Client: The target is cytochrome b-c1 complex subunit 6: MVEYSEDDPKPKIEEDCKVHCVKEWAAYKACAERIKSDTTGQAHCSGQYFDFWKCVDHCAAPKIFAVLK

My starting minibinder is: QRTLKELIIEVIEIIKSNPYSEEMQEKLQELKSEMVDLLRKEKLEISKKEFKELVKEAKKEVKSSSKGGSAADDLIEHFADNVLIYIEYANQ

Computed backbone of the complex, before any changes:
């Protein structure tokens, strides 16, 4: 039985696309590491997080829609 | 089984209640994935303009905050921009 449209292809495609977003991922990880010592609760990495996912989504979207025409 | 509007309302509720937690970020990715499934599997047809109007309608329905929401608005706009990427490809 073929694993078709009911299996979620998005995690694999997203993982593949992350190789194109290494700079954004590195910036997010650096931010996350930097704020580990923050006890104020004000530090966050939302900007880096959205930058990373914006990069991933630009790569992933065409691939996701191409897989199950 | 949730509609696109119902998913957006949940996104806005999460952002307004807990805008910076890593749990919120994870839940937002799950909700985005459900929205993409509506576009792909349910073949939901929606224009960029219609989606932006839907977001405005959803924000009105979530009336838990009337001020001090500039950070929440920024996050909502970022999330919406990410979904618009998928809408653009869904319409091609």

Consultant: None of these binders has been made or tested, so every structure and binding effect here is a prediction.

Client: Any binding penalty from R40Y/L75I? The binder's R40 rests on target F65 and hydrogen-bonds to the L68 backbone, while its L75 lies against target F50.

Consultant: None is predicted, and no bonus either. Y40 hydrogen-bonds to target D8 and lies against P9, K10, I64, F65 and L68, while I75 touches S46 and F50. The new contacts may only offset what arginine provides. The starting design remains the reference, our best so far, on which each mutant is built.

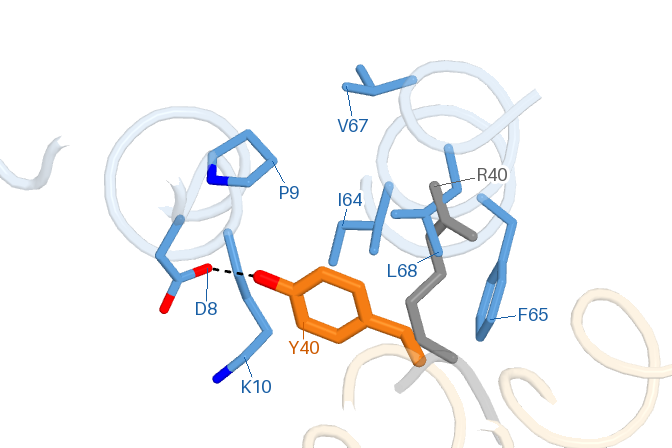
R40Y near target D8, K10, F65 and L68, with the old side chain gray, the new one orange and target residues blue. Each close-up shows one of several predicted models, with close polar atoms joined by dashes; only those that persist from model to model count as bonds in the text.

Client: Consider N82Y/I85V. The binder's N82 grazes target F50, W53, K54 and D57, and its I85 sits against D57 and H58. Does the pair raise, lower or preserve binding?

Consultant: It lowers predicted binding sharply. Y82 contacts target F50, W53 and K54 and hydrogen-bonds to the F50 backbone, but V85 only brushes A61. Tyrosine may be too bulky, valine too short, or both.

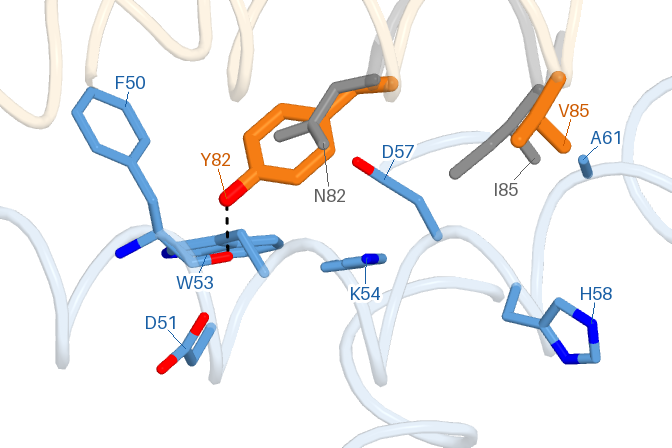
N82Y/I85V with target F50, W53, K54, D57, H58 and A61.

Client: Tell me if S21E compromises binding. S21 is in a binder loop, with no lasting target contact.

Consultant: No, predicted binding is intact. E21 makes no steady contact either, so its charge probably has little to act on.

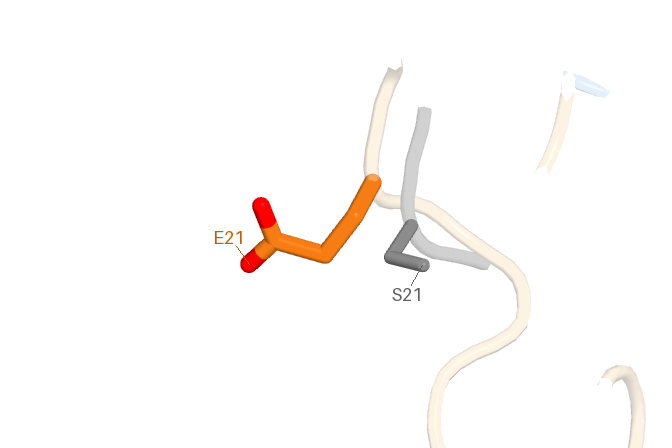
S21E, with no target residue close enough to draw.

Client: I'm deciding whether to order K27E. K27, on the binder's second helix, also lacks a steady partner. Does the mutant bind better or worse than the reference?

Consultant: Neither, it's predicted to be about the same. E27 stays off the target, which likely explains why reversing the charge is tolerated.

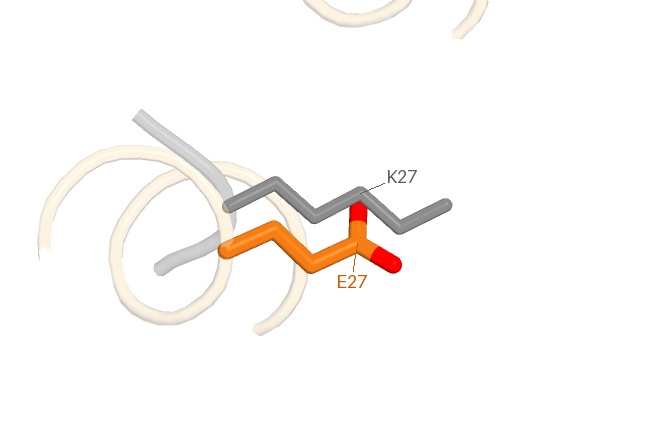
K27E, with no target residue within drawing range.

Client: Any penalty from Q25L/Q29I? The binder's Q25 touches target Y49 and shares a backbone hydrogen bond with it, and its Q29 leans on W53.

Consultant: The models show no penalty and no bonus. L25 meets target S46, Y49 and F50, and I29 meets Y49, F50 and W53. Nonpolar side chains suit this aromatic patch, but the extra packing may just repay the lost hydrogen bond.

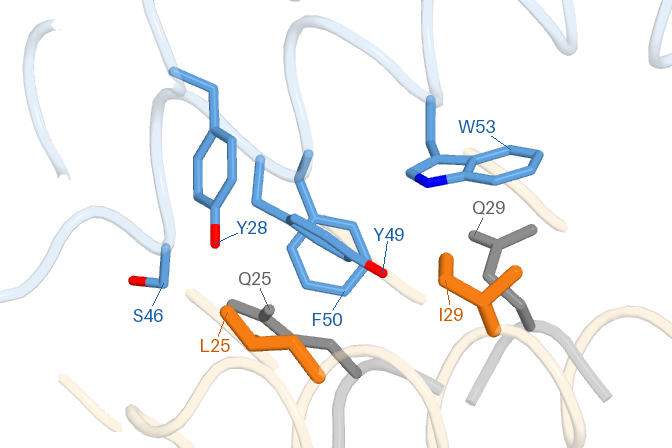
Q25L/Q29I beside target S46, Y49, F50 and W53.

Client: Consider K32Y. The binder's K32 lies against target D57 and forms a salt bridge with it. What happens to binding?

Consultant: It falls steeply in the prediction. Y32 still touches and hydrogen-bonds to D57, but a neutral hydroxyl is probably a poor substitute for a positive charge. The salt bridge from binder D37 to target K10 also disappears.

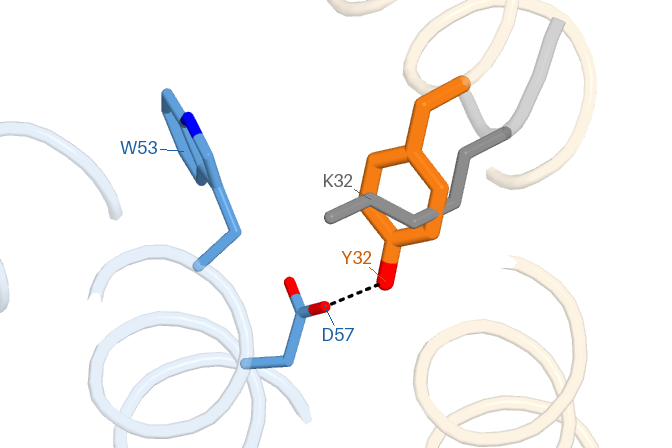
K32Y with target W53 and D57.

Client: Tell me if Q29P compromises binding. That's the binder glutamine on target W53.

Consultant: No, modelled binding holds. P29 still rests on W53. Proline often disrupts helices, but here keeping that contact seems to be enough.

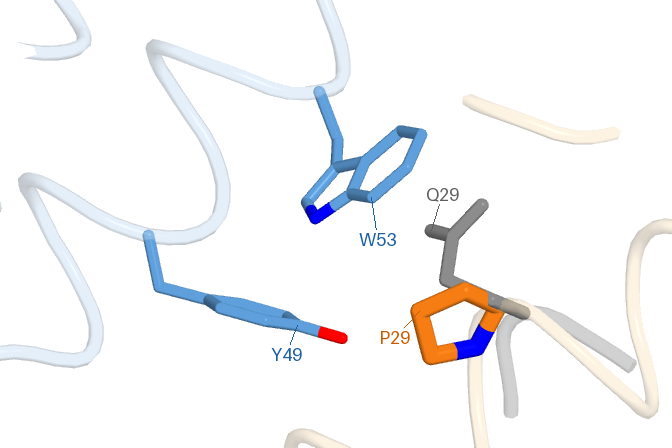
Q29P next to target Y49 and W53.

Client: I'm weighing N82L, at the binder asparagine that skims target F50, W53, K54 and D57. Better or worse than the reference?

Consultant: Better; predicted binding improves. L82, on the fourth helix, settles against target F50, W53 and K54, and binder Y86 gains contact with target I64. Leucine likely suits the two aromatic rings and the lysine's carbon chain better than a polar amide does, without tyrosine's bulk. This mutant becomes the reference.

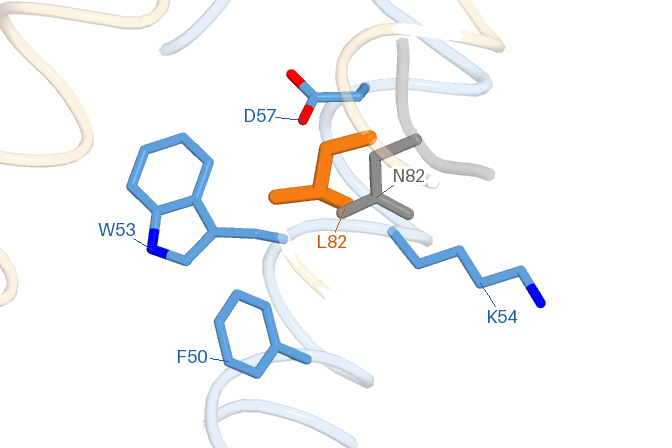
N82L among target F50, W53, K54 and D57.

Client: Any penalty from A71Y? The binder's A71, on that same helix, has no stable target contact.

Consultant: None in the models, and no bonus either. Y71 touches and hydrogen-bonds to target H44 and S46, while binder Y20 trades S46 for Q42. Polar bonds at an edge like this may gain little over bonds to water.

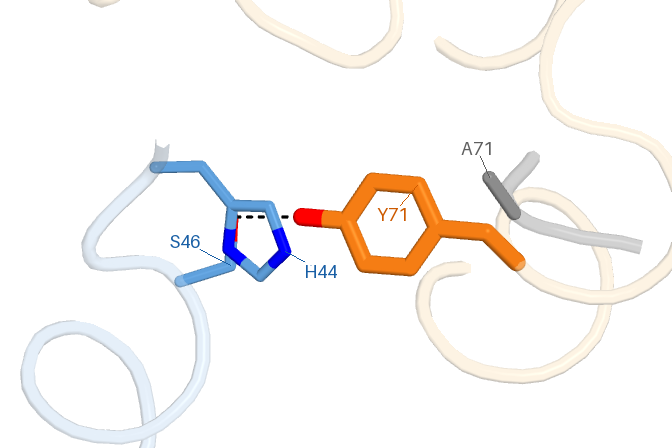
A71Y near target H44 and S46.

Client: Consider V36F. The binder's V36 sits against target K10. Does it raise, lower or preserve binding?

Consultant: It lowers computed binding by a wide margin. F36 reaches target K10, I64 and F65, but binder D37 loses its salt bridge to K10, and binder K32 loses its packing against D57. The ring probably crowds its neighbors out of position.

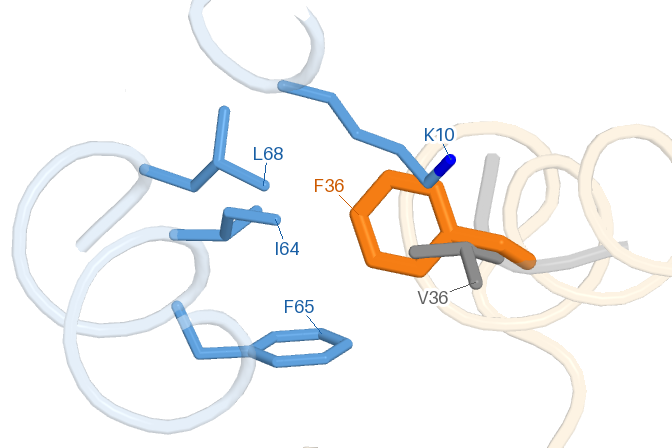
V36F with target K10, I64, F65 and L68.

Client: Tell me if S33V compromises binding. The binder's S33 hydrogen-bonds to target K10.

Consultant: Yes, predicted binding is compromised. V33 has no hydroxyl to accept that bond and hardly reaches K10, and binder D37's salt bridge is lost again. This lysine appears to want polar partners around its charged tip.

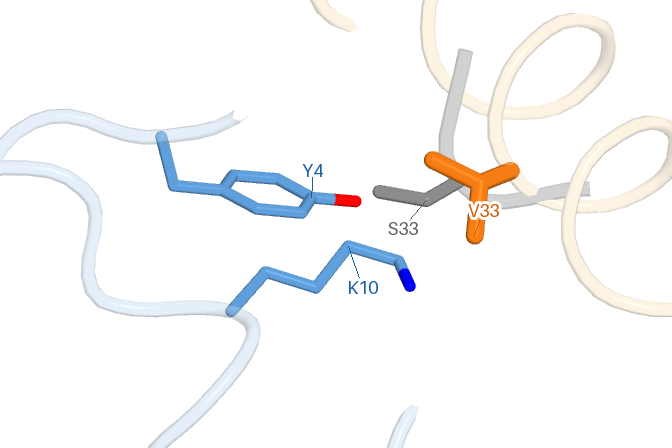
S33V beside target Y4 and K10.

Client: Should I order F79V/Y89I? The binder's F79 lies on target F50, and its Y89 on A61, P62 and F65. Is it better or worse than the reference?

Consultant: Better; binding is predicted to improve. V79 and I89 keep those same partners. Smaller aliphatic side chains may fit more comfortably, though the contacts don't show why, and neither substitution can take the credit alone. The reference now carries N82L/F79V/Y89I.

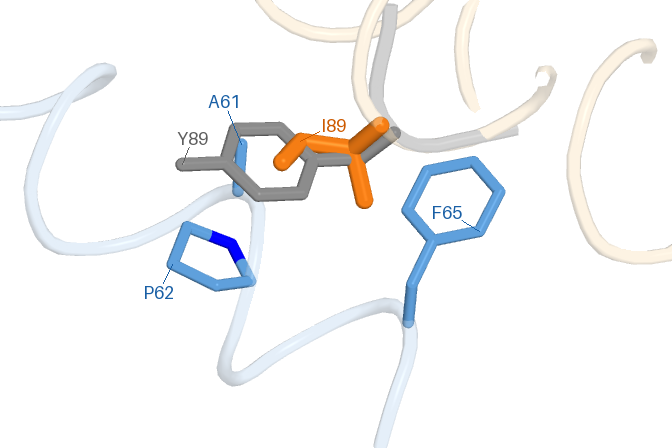
Y89I against target A61, P62 and F65.

Client: Any penalty from L75Y/A90I? The binder's L75 now only brushes target S46 and F50, and its A90 touches F65.

Consultant: Yes, a large predicted penalty. The complex can't be modelled reliably, so there are no new contacts to interpret. Both substitutions add bulk, and either could keep the fourth helix from seating.

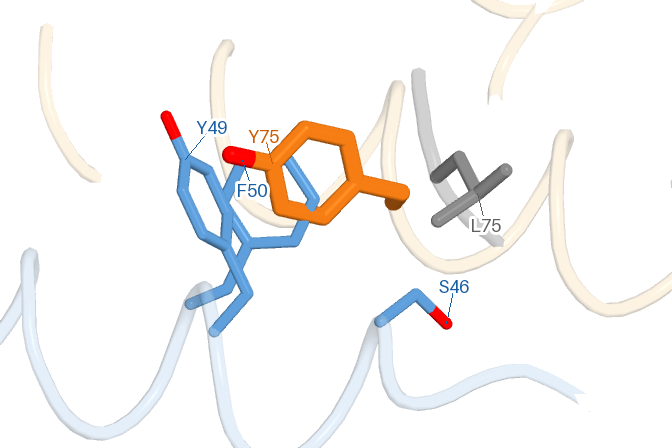
L75Y, laid onto the earlier design's pose, near target S46, Y49 and F50.

Client: Consider R40Y alone. In this reference, the binder's R40 touches target I64 and F65 and hydrogen-bonds to the V67 backbone. Which way does binding go?

Consultant: Down, in the prediction. Y40 hydrogen-bonds to target D8 and contacts K10, I64, F65 and L68, but the V67 bond goes, as do binder Q29's bond to Y49 and binder Y86's contact with I64. Those losses may matter, although tyrosine is tolerated alongside L75I in the starting design.

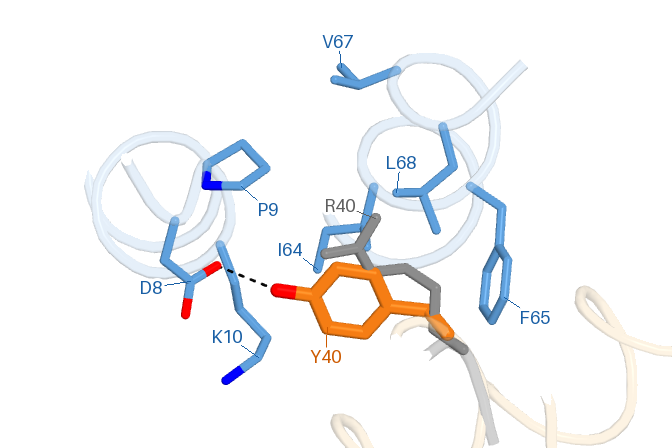
R40Y with target D8, K10, I64, F65, V67 and L68.

Client: Tell me if Q25L/R40Y compromises binding. The binder's Q25 now hydrogen-bonds to target Y28 as well as Y49, and its R40 contacts I64, F65 and V67.

Consultant: No, predicted binding is level with the reference. L25 lies against target S46, Y49 and F50, and binder L28 reaches F50. Y40 sits much as before, adding target P9. The extra nonpolar packing may offset the cost of R40Y.

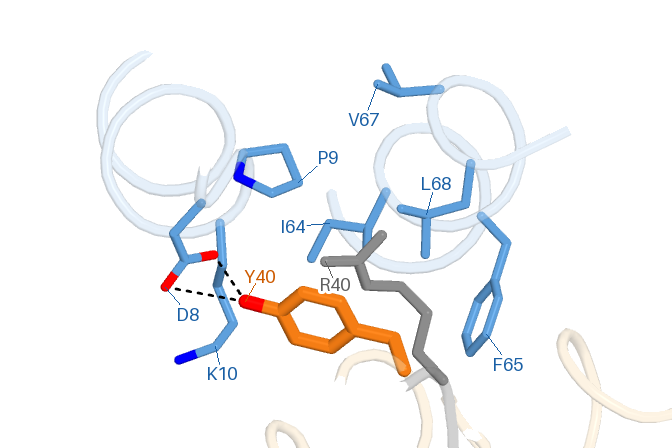
R40Y among target D8, P9, K10, I64, F65 and L68.

Client: What about ordering A71Y on the current reference, where the binder's A71 still has no steady partner? Better or worse?

Consultant: Neither, it's expected to bind about the same. Y71 again bonds to target H44 and S46, and binder Y20 again trades S46 for Q42, so contact may be redistributed more than gained.

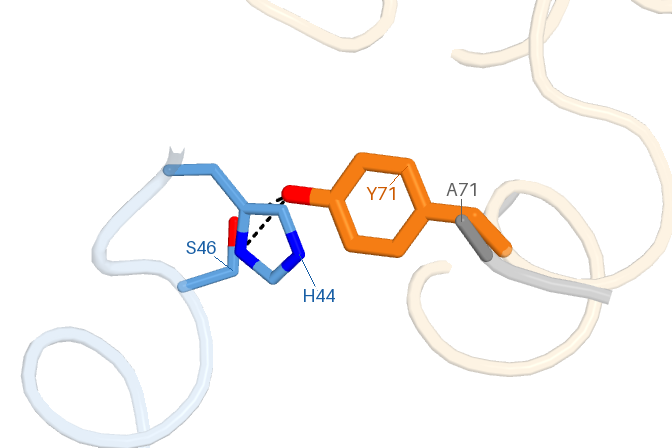
A71Y alongside target H44 and S46.

Client: Any penalty from Q29N/I85Y? The binder's Q29 hydrogen-bonds to target Y49 and touches W53, and its I85 rests on K54, D57 and H58.

Consultant: Yes, the models show a penalty. N29 touches target Y49 and W53 without the hydrogen bond, and Y85 contacts D57, H58 and A61 but not K54. Binder K32 and V36 also lose packing. Since position 29 tolerates other residues, I suspect Y85, but this pair can't establish that.

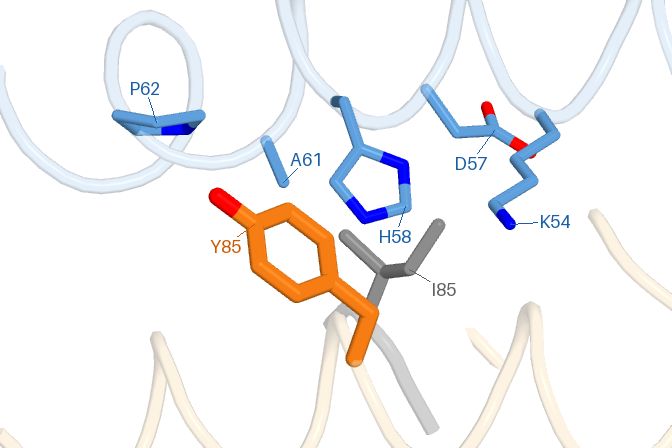
I85Y near target K54, D57, H58 and A61.

Client: Consider Y20P/R40Y. The binder's loop residue Y20 touches target H44 and S46, and its R40 contacts I64, F65 and V67. Does this raise, lower or preserve binding?

Consultant: It preserves predicted binding. P20 keeps only H44, and Y40 again bonds to D8 and spreads over P9, K10, I64, F65 and L68. Binder L28 meets target F50, as with Q25L/R40Y, but the contacts don't settle why the pair escapes the penalty of R40Y alone.

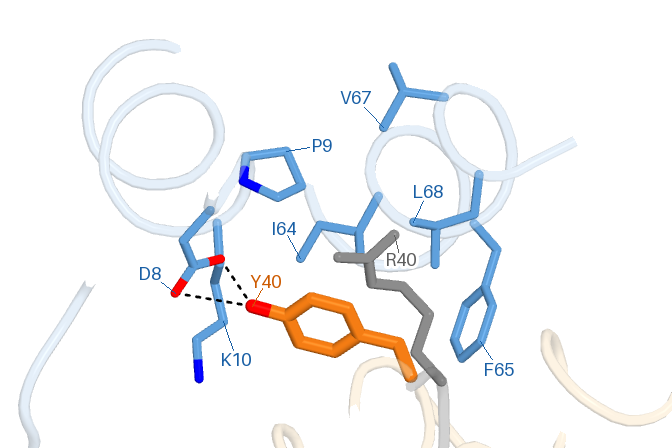
R40Y beside target D8, P9, K10, I64, F65 and L68.

Client: Which design comes out best?

Consultant: The one carrying F79V/N82L/Y89I, with a confidently modelled interface and far better predicted binding than the start. Its sequence is: QRTLKELIIEVIEIIKSNPYSEEMQEKLQELKSEMVDLLRKEKLEISKKEFKELVKEAKKEVKSSSKGGSAADDLIEHVADLVLIYIEIANQ

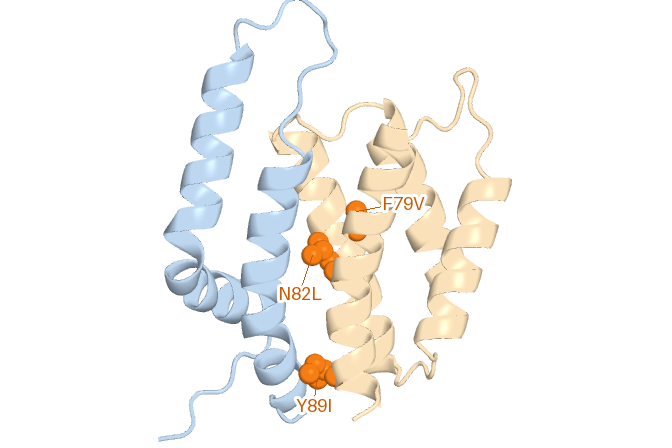
The final complex, with the target pale blue, the binder pale orange and side chains that differ from the start as orange spheres.

Client: So what does this target want from a binder?

Consultant: The predictions favor moderately sized aliphatic side chains along the binder's fourth helix: leucine at 82 against target F50, W53 and K54, and, as a pair, valine at 79 on F50 and isoleucine at 89 on A61, P62 and F65. They also favor keeping binder I85 and Y86 by target D57, and A90 on F65, though none of these is examined alone.

On the second helix, they favor lysine at 32 for target D57, and serine at 33, compact valine at 36 and aspartate at 37 around target K10. Tyrosine at 40 never beats arginine. Binder positions 20, 21, 25, 27, 29 and 71 look more forgiving.

They argue against removing the charge at 32 or the hydroxyl at 33, putting a ring at 36, or using N82Y/I85V, L75Y/A90I or Q29N/I85Y. Touching more target residues doesn't by itself improve predicted binding; a close fit that preserves the salt bridges seems to matter more.